# Shaping a minibinder against an OmpA-like domain-containing protein

The starting design is a 78-residue minibinder that lies strand against strand on its target, an OmpA-like domain-containing protein from Cytophagales. Its long first strand pairs with two stretches of target backbone, and its fourth strand adds further backbone hydrogen bonds.

Target sequence: MPGTRVVLQDAGGKQLDVSISDADGKVSFNLDTASTYSVLAERSGYFAARTSVVTKGKTPPQASLTRPMTDINLSATLTLSRIVKDRAIVVENIFYDLDKADIRPDAAQELDKLVQTLNDNPKITIELSSHTDVRGKDAYNLDLSQRRAQSAVDYIISKGIAPGRITAKGYGETRLVVKDAKTEEEHQRNRRTEFKVTRIAE

Starting binder sequence: DPDRIPVKVIETFRLMLKDGKVYRQDPNTGEFTEIELESLDPVSEDLAEEIMAVLQENYENAEPGDIVTKDFELPVDQ

Predicted complex (target, then binder):
């Protein structure tokens, strides 16, 4: 697909180069050795896609070298997913201790990815939601899930996301993925964190 | 698929093997810098070995002035 904007950035987020994908959906960059880069693909109506590239090497005094030479083309395919308003997307690997809403260090690492998504897509506003399995009292599960969603939202806001761009919602067990869960694995599928885009600015 | 749009991002390294060491030519200056293939992320050790084998084959078989091209597709995460 032509017309996708691809931005090359340094480790600090500084734009180094910009290119538009060609008719074959390809973009090429020449990278310096011993550097870390980010590549960000952008297209209106799609979530931006990001990957990192690290090059490392030694910087010796220049040597006189002779041919032959080899061109190595390393390619990576980024896939941009369409933004669908109000479609829930699972945030993987967000785990809480039993009956707690505190953000664990491992969950914080996963929430940092969502922070990057919000930074890469400055026009979106999301609802972050938390869900329980069916076990326990409905009112307790609703309250626990609300506290968990709020803790995650508070963490994301602490990372620089404007408070108006994210809301918290606990659903308790009212939105089960597996309605008749019997195994712990099935219950785990119901215990999840999701986000959905609620607004896309012009 | 309109819900998922692929973009292929290509990085090109012009490399030369000399005395068992790998050098990359800077495309703007023409200067060579020694690099280590296994330090390229996300290049696996297996991919680095494949690249080295290509460099060794070209060192042994290509003519002066030849530039031989080899393409590798990397796995992608989002």
């Amino acid at each position: 697909m032509p017309g996708t904007r691809v931005v090359l950035q340094d480790a600090g987020g500084k734009q180094l180069d910009v290119s538009i994908s060609d008719a074959d959906g390809k973009v090429s960059f020449n990278l310096d050795t011993a550097s870390t880069y980010s590549v960000l693909a952008e297209r209106s109506g799609y979530f931006a896609a990001r990957t990192s590239v690290v090059t490392k090497g030694k910087t010796p005094p220049q040597a006189s070298l002779t041919r032959p030479m080899t061109d190595i083309n390393l390619s990576a395919t980024l896939t941009l997913s369409r933004i669908v308003k109000d479609r829930a997307i699972v945030v993987e690997n967000i785990f809480y201790d039993l009956d707690k809403a505190d953000i664990r260090p491992d969950a914080a690492q996963e929430l940092d990815k969502l922070v990057q998504t919000l930074n890469d897509n400055p026009k979106i506003t999301i609802e972050l939601s938390s869900h329980t399995d069916v076990r326990g009292k409905d009112a307790y599960n609703l309250d626990l899930s609300q506290r968990r969603a709020q803790s995650a939202v508070d963490y994301i806001i602490s990372k620089g996301i404007a408070p108006g761009r994210i809301t918290a919602k606990g659903y308790g067990e009212t939105r089960l993925v597996v309605k008749d869960a019997k195994t712990e694995e099935e219950h785990q599928r119901n215990r999840r964190t999701e986000f959905k885009v609620t607004r896309i600015a012009e | 698929d309109p819900d998922r749009i692929p973009v292929k991002v290509i990085e090109t390294f012009r490399l030369m093997l000399k005395d068992g060491k790998v050098y990359r030519q800077d495309p703007n200056t023409g200067e060579f810098t020694e690099i280590e293939l296994e330090s390229l992320d996300p290049v696996s050790e297996d991919l680095a070995e494949e690249i080295m084998a290509v460099l060794q084959e070209n060192y042994e078989n290509a003519e002066p002035g030849d530039i031989v091209t080899k393409d590798f597709e990397l796995p992608v995460d989002q």

Each design mutates the best binder so far, called the reference, and is compared with it. All the structures and outcomes here are computed predictions, and none has been checked by experiment.

## 1. What comes of changing isoleucine 5 to methionine, isoleucine 51 to valine and valine 76 to glutamate?

The design underperforms in silico and is dropped. Binder Met5 still rests on target Arg43 and Tyr46, and binder Val51 still meets target Ile72. The sharper change is at binder position 76, where valine lies against target Ala76, Thr77 and Leu78 but glutamate only grazes Thr77. A charge may suit this largely nonpolar patch poorly, though the three effects cannot be separated.

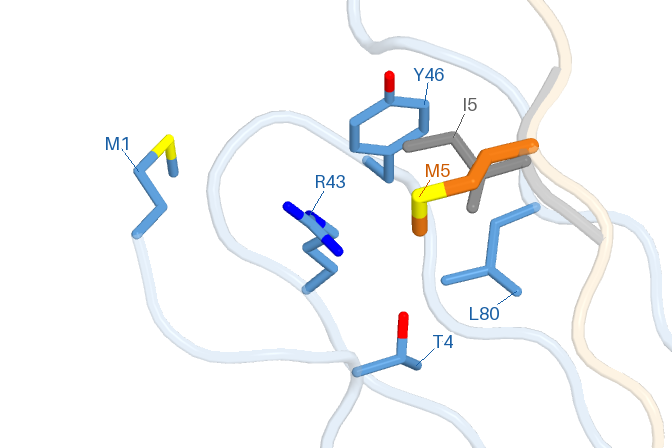
Isoleucine 5 to methionine, with the old side chain gray, the new one orange, and target Met1, Thr4, Arg43, Tyr46 and Leu80 blue. Dashes in these pictures mark polar contacts in a single prediction; some don't hold up in repeat predictions, and the text doesn't count them.

## 2. How does glutamate 11 to leucine fare?

It is superior by the score and becomes the reference. In the binder's first strand, the glutamate side chain touches target Leu31. Leucine keeps that contact and the backbone bond to target Leu74, while also reaching target Phe29, Val39 and Val53. These hydrophobic neighbors probably accommodate a hydrocarbon better than a carboxylate, which is costly to take out of water.

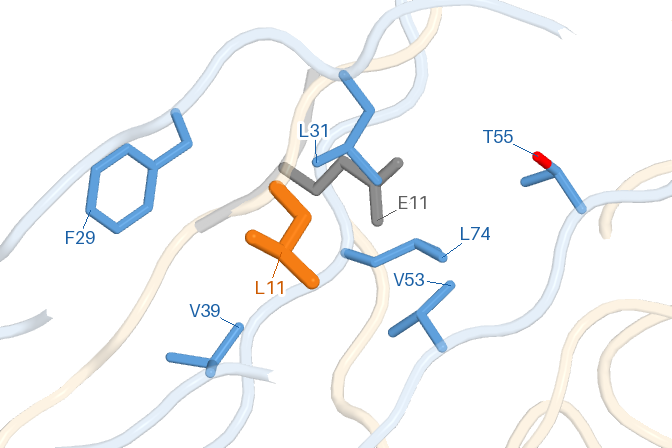
Glutamate 11 to leucine, among target Phe29, Leu31, Val39, Val53 and Leu74.

## 3. What does proline 6 to arginine do?

The score is about the same, so proline stays. This first-strand proline only skims the target, whereas arginine leans on target Thr77 and Thr79 and forms a backbone hydrogen bond with target Met1. The added contacts bring no evident advantage.

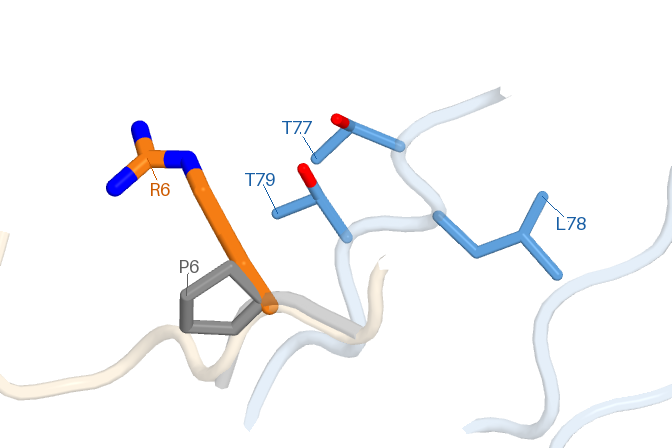
Proline 6 to arginine, beside target Thr77, Leu78 and Thr79.

## 4. What about lysine 8 to glycine, arginine 24 to leucine and isoleucine 35 to valine?

The design is roughly level with the reference in silico and is not kept. Binder Gly8 gives up packing against target Lys26 and Ser75 but preserves its backbone pairing. In the second strand, binder Leu24 trades arginine's hydrogen bonds to the backbone of target Leu31 and Asp32 for contact with target Thr33. Binder loop position 35 remains peripheral. The lost contacts may be dispensable, or the effects may cancel.

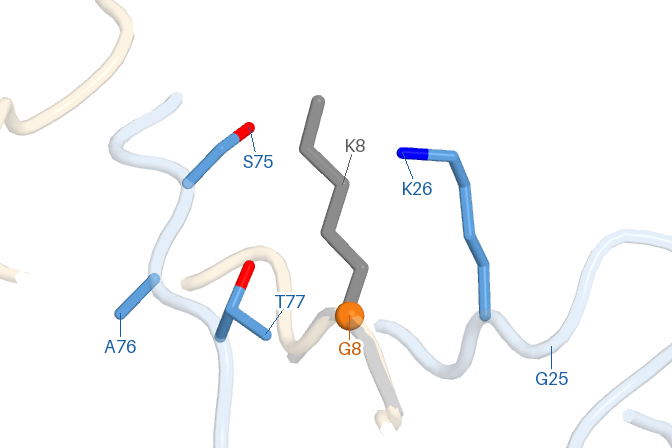
Lysine 8 to glycine, near target Gly25, Lys26 and Ser75.

## 5. What follows from proline 2 to lysine, valine 43 to isoleucine and phenylalanine 72 to isoleucine?

This combination is inferior by the score, and the reference stands. Binder Lys2 keeps the backbone bond to target Tyr46, while binder position 43 loses a faint contact with target Leu74. In the fourth strand, binder Phe72 covers target Ile72 and Leu74, but its replacement reaches only the leucine. That reduced hydrophobic cover is a plausible cause.

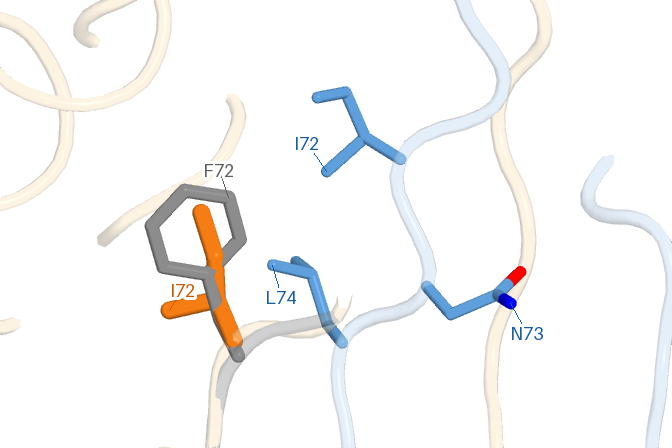
Binder phenylalanine 72 to isoleucine, facing target Ile72, Asn73 and Leu74.

## 6. How do lysine 8 to glycine, leucine 15 to tyrosine and lysine 70 to tyrosine combine?

Together they outperform the reference in silico, and all three are carried forward. In the first strand, binder Tyr15 keeps leucine's contact with target Ile72 and extends to target Pro60 and Leu65. Binder Gly8 again sheds its side-chain contacts, and binder Tyr70 keeps lysine's backbone bonds to target Asp71 and Asn73. The broader ring at position 15 is an attractive explanation, but no design isolates it.

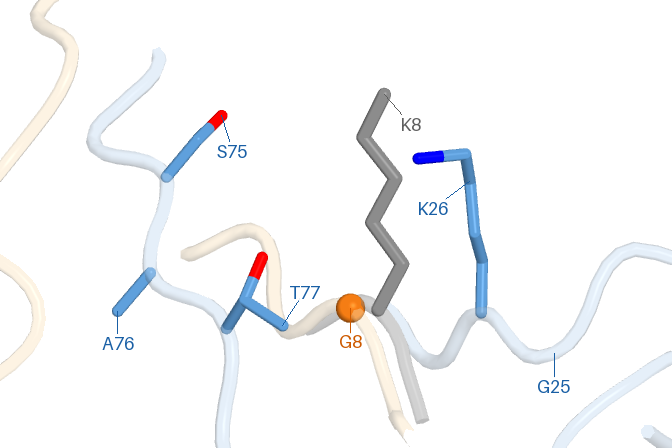
Lysine 8 to glycine, with target Gly25, Lys26, Ser75, Ala76 and Thr77.

## 7. Where do methionine 16 to proline, tyrosine 59 to phenylalanine and valine 68 to phenylalanine lead?

The design is far inferior by the score and is discarded. Binder positions 59 and 68 both lose their packing against target Arg67, the pose shifts, and binder Tyr15 leaves target Pro60 and Leu65. Binder Pro16 still touches target Met69, but proline lacks a backbone NH and may distort the strand. Any of the three could contribute.

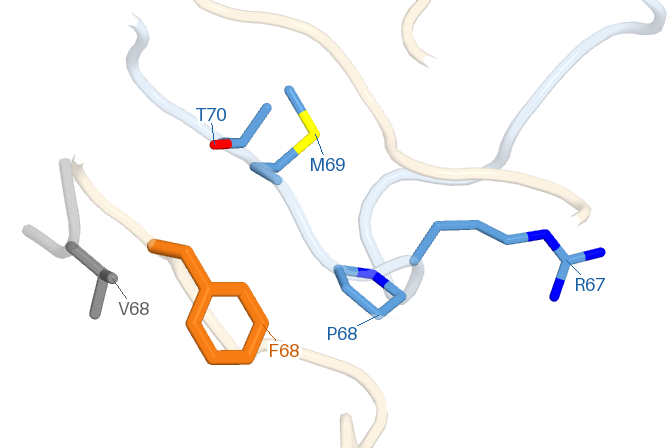
Valine 68 to phenylalanine, near target Arg67, Pro68, Met69 and Thr70.

## 8. What is the effect of arginine 14 to glutamate with tyrosine 70 to arginine?

The pair underperforms heavily in silico and is rejected. Binder Arg14, in the first strand, lies against target Met69 and forms a salt bridge with target Asp71. Glutamate loses both and puts one negative charge beside another, and the binder shifts. Binder Arg70 keeps its backbone bonds, so repulsion at position 14 seems the likelier cause.

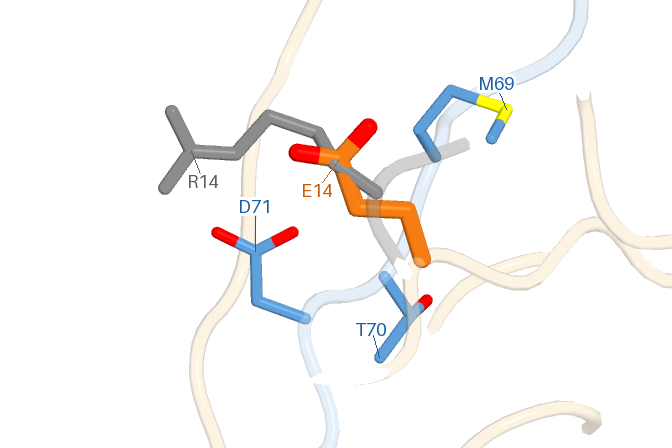
Arginine 14 to glutamate, beside target Met69, Thr70 and Asp71.

## 9. What happens with leucine 17 to glycine and proline 27 to alanine?

The result is superior by the score, and both mutations join the reference. Binder Gly17 loses leucine's contact with target Thr66 but adds a backbone bond to target Arg67 alongside the one to Pro68. In a binder loop, Ala27 stays against target Asn30, Leu31 and Asp32, and its backbone now hydrogen-bonds to that aspartate. Greater backbone freedom may allow these bonds, though neither mutation can be credited alone.

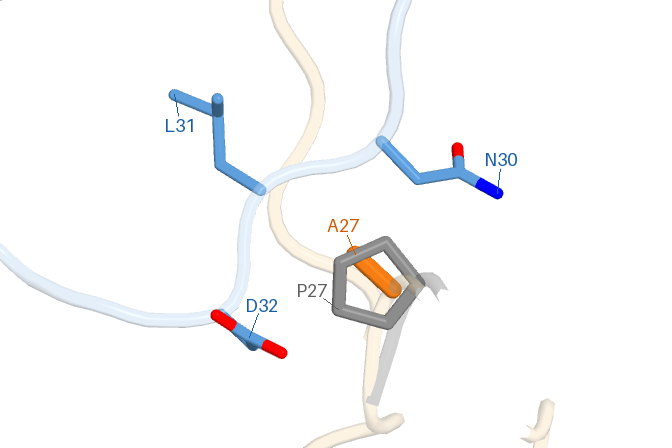
Proline 27 to alanine, against target Asn30, Leu31 and Asp32.

## 10. How do aspartate 3 to glutamine and glycine 20 to glutamine fare?

They underperform by a wide margin in silico, and neither is kept. Binder Gln3 replaces aspartate's salt bridge to target Arg82 with a hydrogen bond. Binder Gly20 brushes target Gln62, while glutamine there finds no lasting partner. The lost charge pair may matter, or the loop at position 20 may need glycine's flexibility.

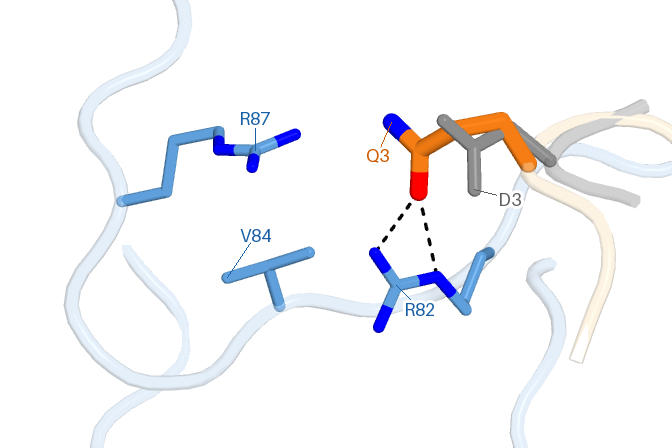
Aspartate 3 to glutamine, near target Arg82, Val84 and Arg87.

## 11. What does proline 6 to lysine do?

It leaves the score essentially unchanged, and the reference holds. Where proline makes only glancing contacts, lysine touches target Thr77 and bonds through its backbone to target Met1, much as arginine does.

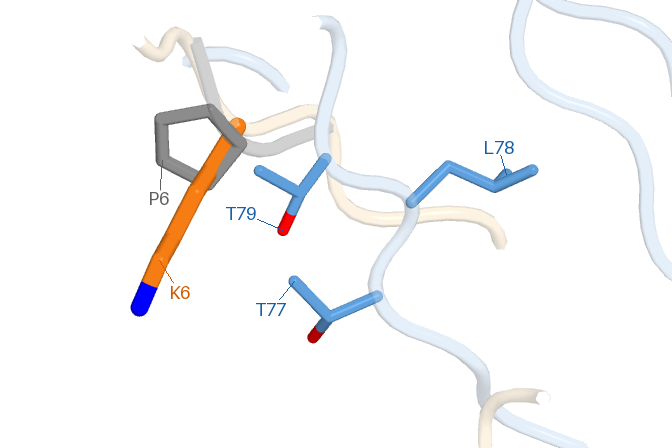
Proline 6 to lysine, beside target Thr77, Leu78 and Thr79.

## 12. What about arginine 14 to leucine with phenylalanine 72 to tryptophan?

By the score, this design is far inferior, so it is set aside. Binder Leu14 loses the salt bridge to target Asp71 and meets target Ile72 in a shifted pose. Binder Trp72 still covers target Ile72 and Leu74 but loses target Lys58 and the backbone bond to target Asn73. Both designs that remove binder Arg14 fall steeply, suggesting that its charge matters, although each carries a second mutation.

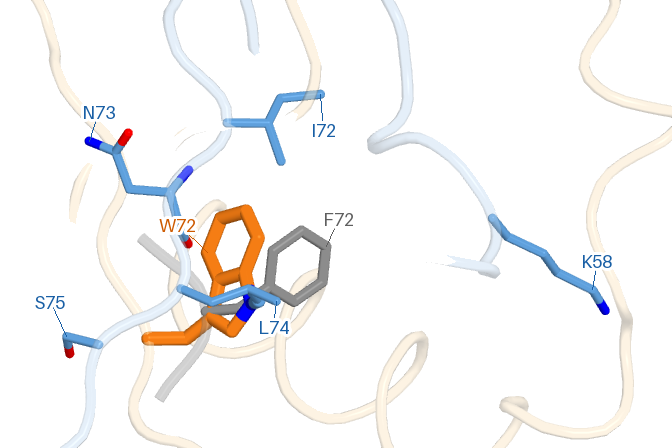
Binder phenylalanine 72 to tryptophan, with target Lys58, Ile72, Asn73, Leu74 and Ser75.

## 13. How does proline 6 to arginine behave in the current reference?

Once more it roughly ties in silico and is not adopted. Arginine again replaces proline's faint contacts with packing against target Thr77 and Thr79 and a backbone bond to target Met1. The position appears tolerant of all three residues tried.

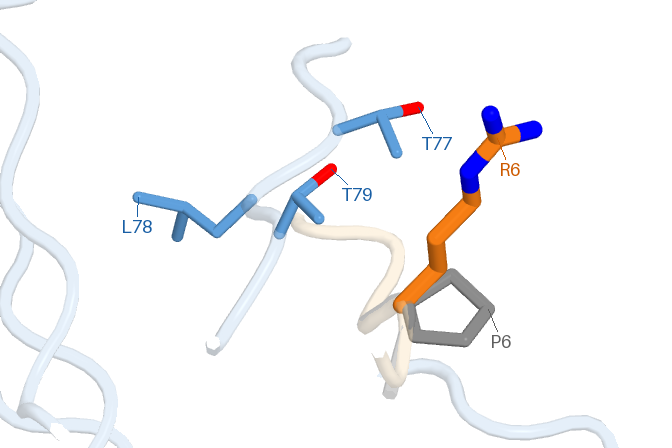
Proline 6 to arginine, alongside target Thr77, Leu78 and Thr79.

## 14. What comes of valine 68 to glutamine?

This single mutation underperforms sharply in silico, so valine stays. Both residues pair the binder's fourth strand with the backbone of target Met69 and Asp71, so local contacts do not explain the drop. Elsewhere, binder Val22, Met52 and Leu55 lose contact with the target helix at Gln62, Ala63 and Ser64. Valine may support the fold that presents those residues.

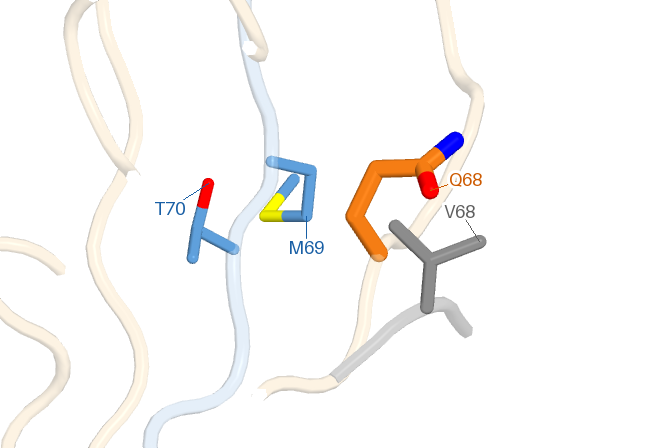
Valine 68 to glutamine, near target Met69 and Thr70.

## 15. What is the effect of methionine 16 to glycine?

The design is far inferior by the score, and methionine is retained. Binder Met16 rests on target Met69, whereas glycine only grazes target Thr66 and Pro68. Next door, binder Tyr15 loses target Leu65, and binder Gly17 loses its backbone bond to target Pro68. Besides removing packing, two consecutive glycines may leave the strand too flexible.

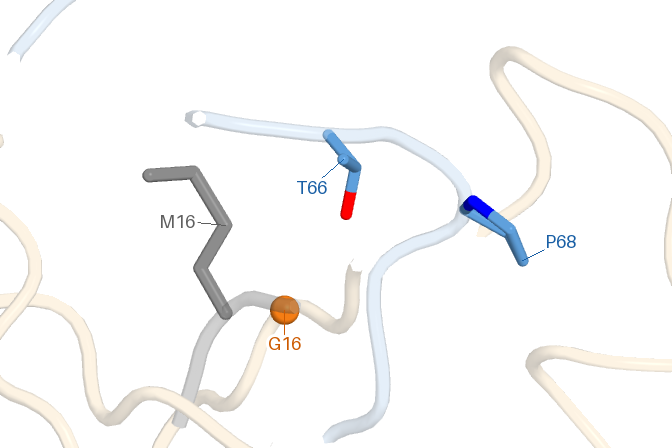
Methionine 16 to glycine near target Thr66 and Pro68, with the old binder laid onto the new pose.

## 16. How do valine 9 to tyrosine, methionine 16 to valine and phenylalanine 72 to glutamate combine?

They greatly underperform the reference in silico and are not kept. Binder Tyr9 loses valine's contact with target Phe29 while reaching target Thr51, Val53 and Ala76. Binder Val16 touches target Pro68 instead of Met69. Binder Glu72 gains a salt bridge with target Lys58 but leaves target Ile72. Disturbed hydrophobic packing may outweigh the new charge pair, though the individual effects are unknown.

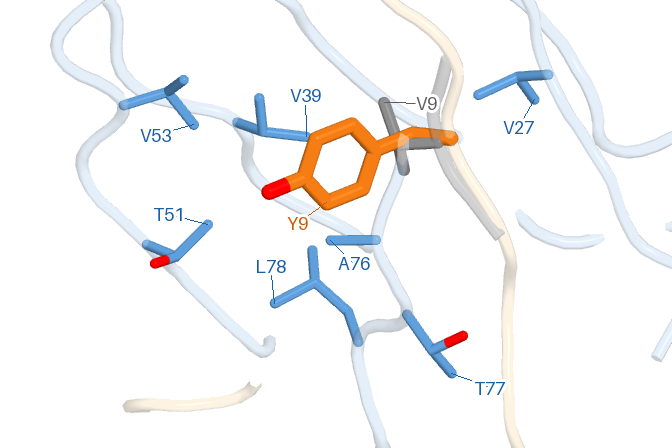
Valine 9 to tyrosine, among target Val39, Thr51, Val53, Ala76 and Leu78.

## The best design and what the target wants

Design 9 is the best overall, far superior to the start by the score, with a confidently predicted interface. It carries lysine 8 to glycine, glutamate 11 to leucine, leucine 15 to tyrosine, leucine 17 to glycine, proline 27 to alanine and lysine 70 to tyrosine.

Final binder sequence: DPDRIPVGVILTFRYMGKDGKVYRQDANTGEFTEIELESLDPVSEDLAEEIMAVLQENYENAEPGDIVTYDFELPVDQ

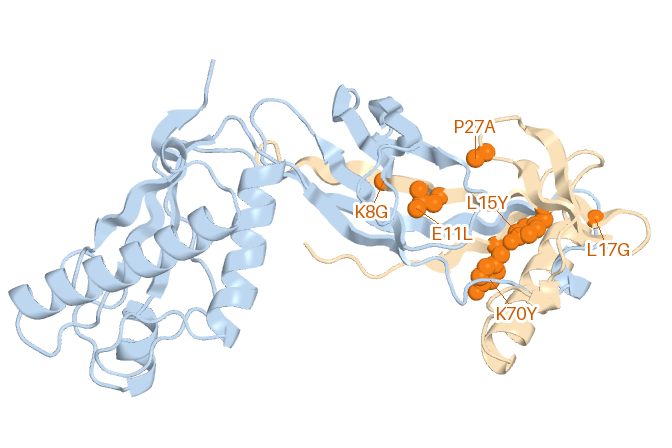
The final complex, with the target pale blue, the binder pale orange and side chains that differ from the start as orange spheres.

The predictions favor a binder that pairs its first and fourth strands with the target's backbone and covers the neighboring hydrophobic surface. The clearest gain is leucine at binder position 11, facing target Phe29, Leu31 and Val53. Single mutations also support methionine over glycine at binder position 16, against target Met69, and valine over glutamine at binder position 68.

With less certainty, since these positions change in groups, the predictions favor aromatic binder Tyr15 and Phe72 around target Ile72, compact nonpolar binder Val9 and Val76, and small residues at binder positions 17 and 27. They also favor complementary charges, with binder Arg14 opposite target Asp71 and binder Asp3 opposite target Arg82.

The predictions argue against putting carboxylates on nonpolar patches or beside target Asp71, and against strand-weakening residues at binder position 16. Extra contacts alone are not enough, as long basic side chains at binder position 6 touch more of the target without a predicted gain.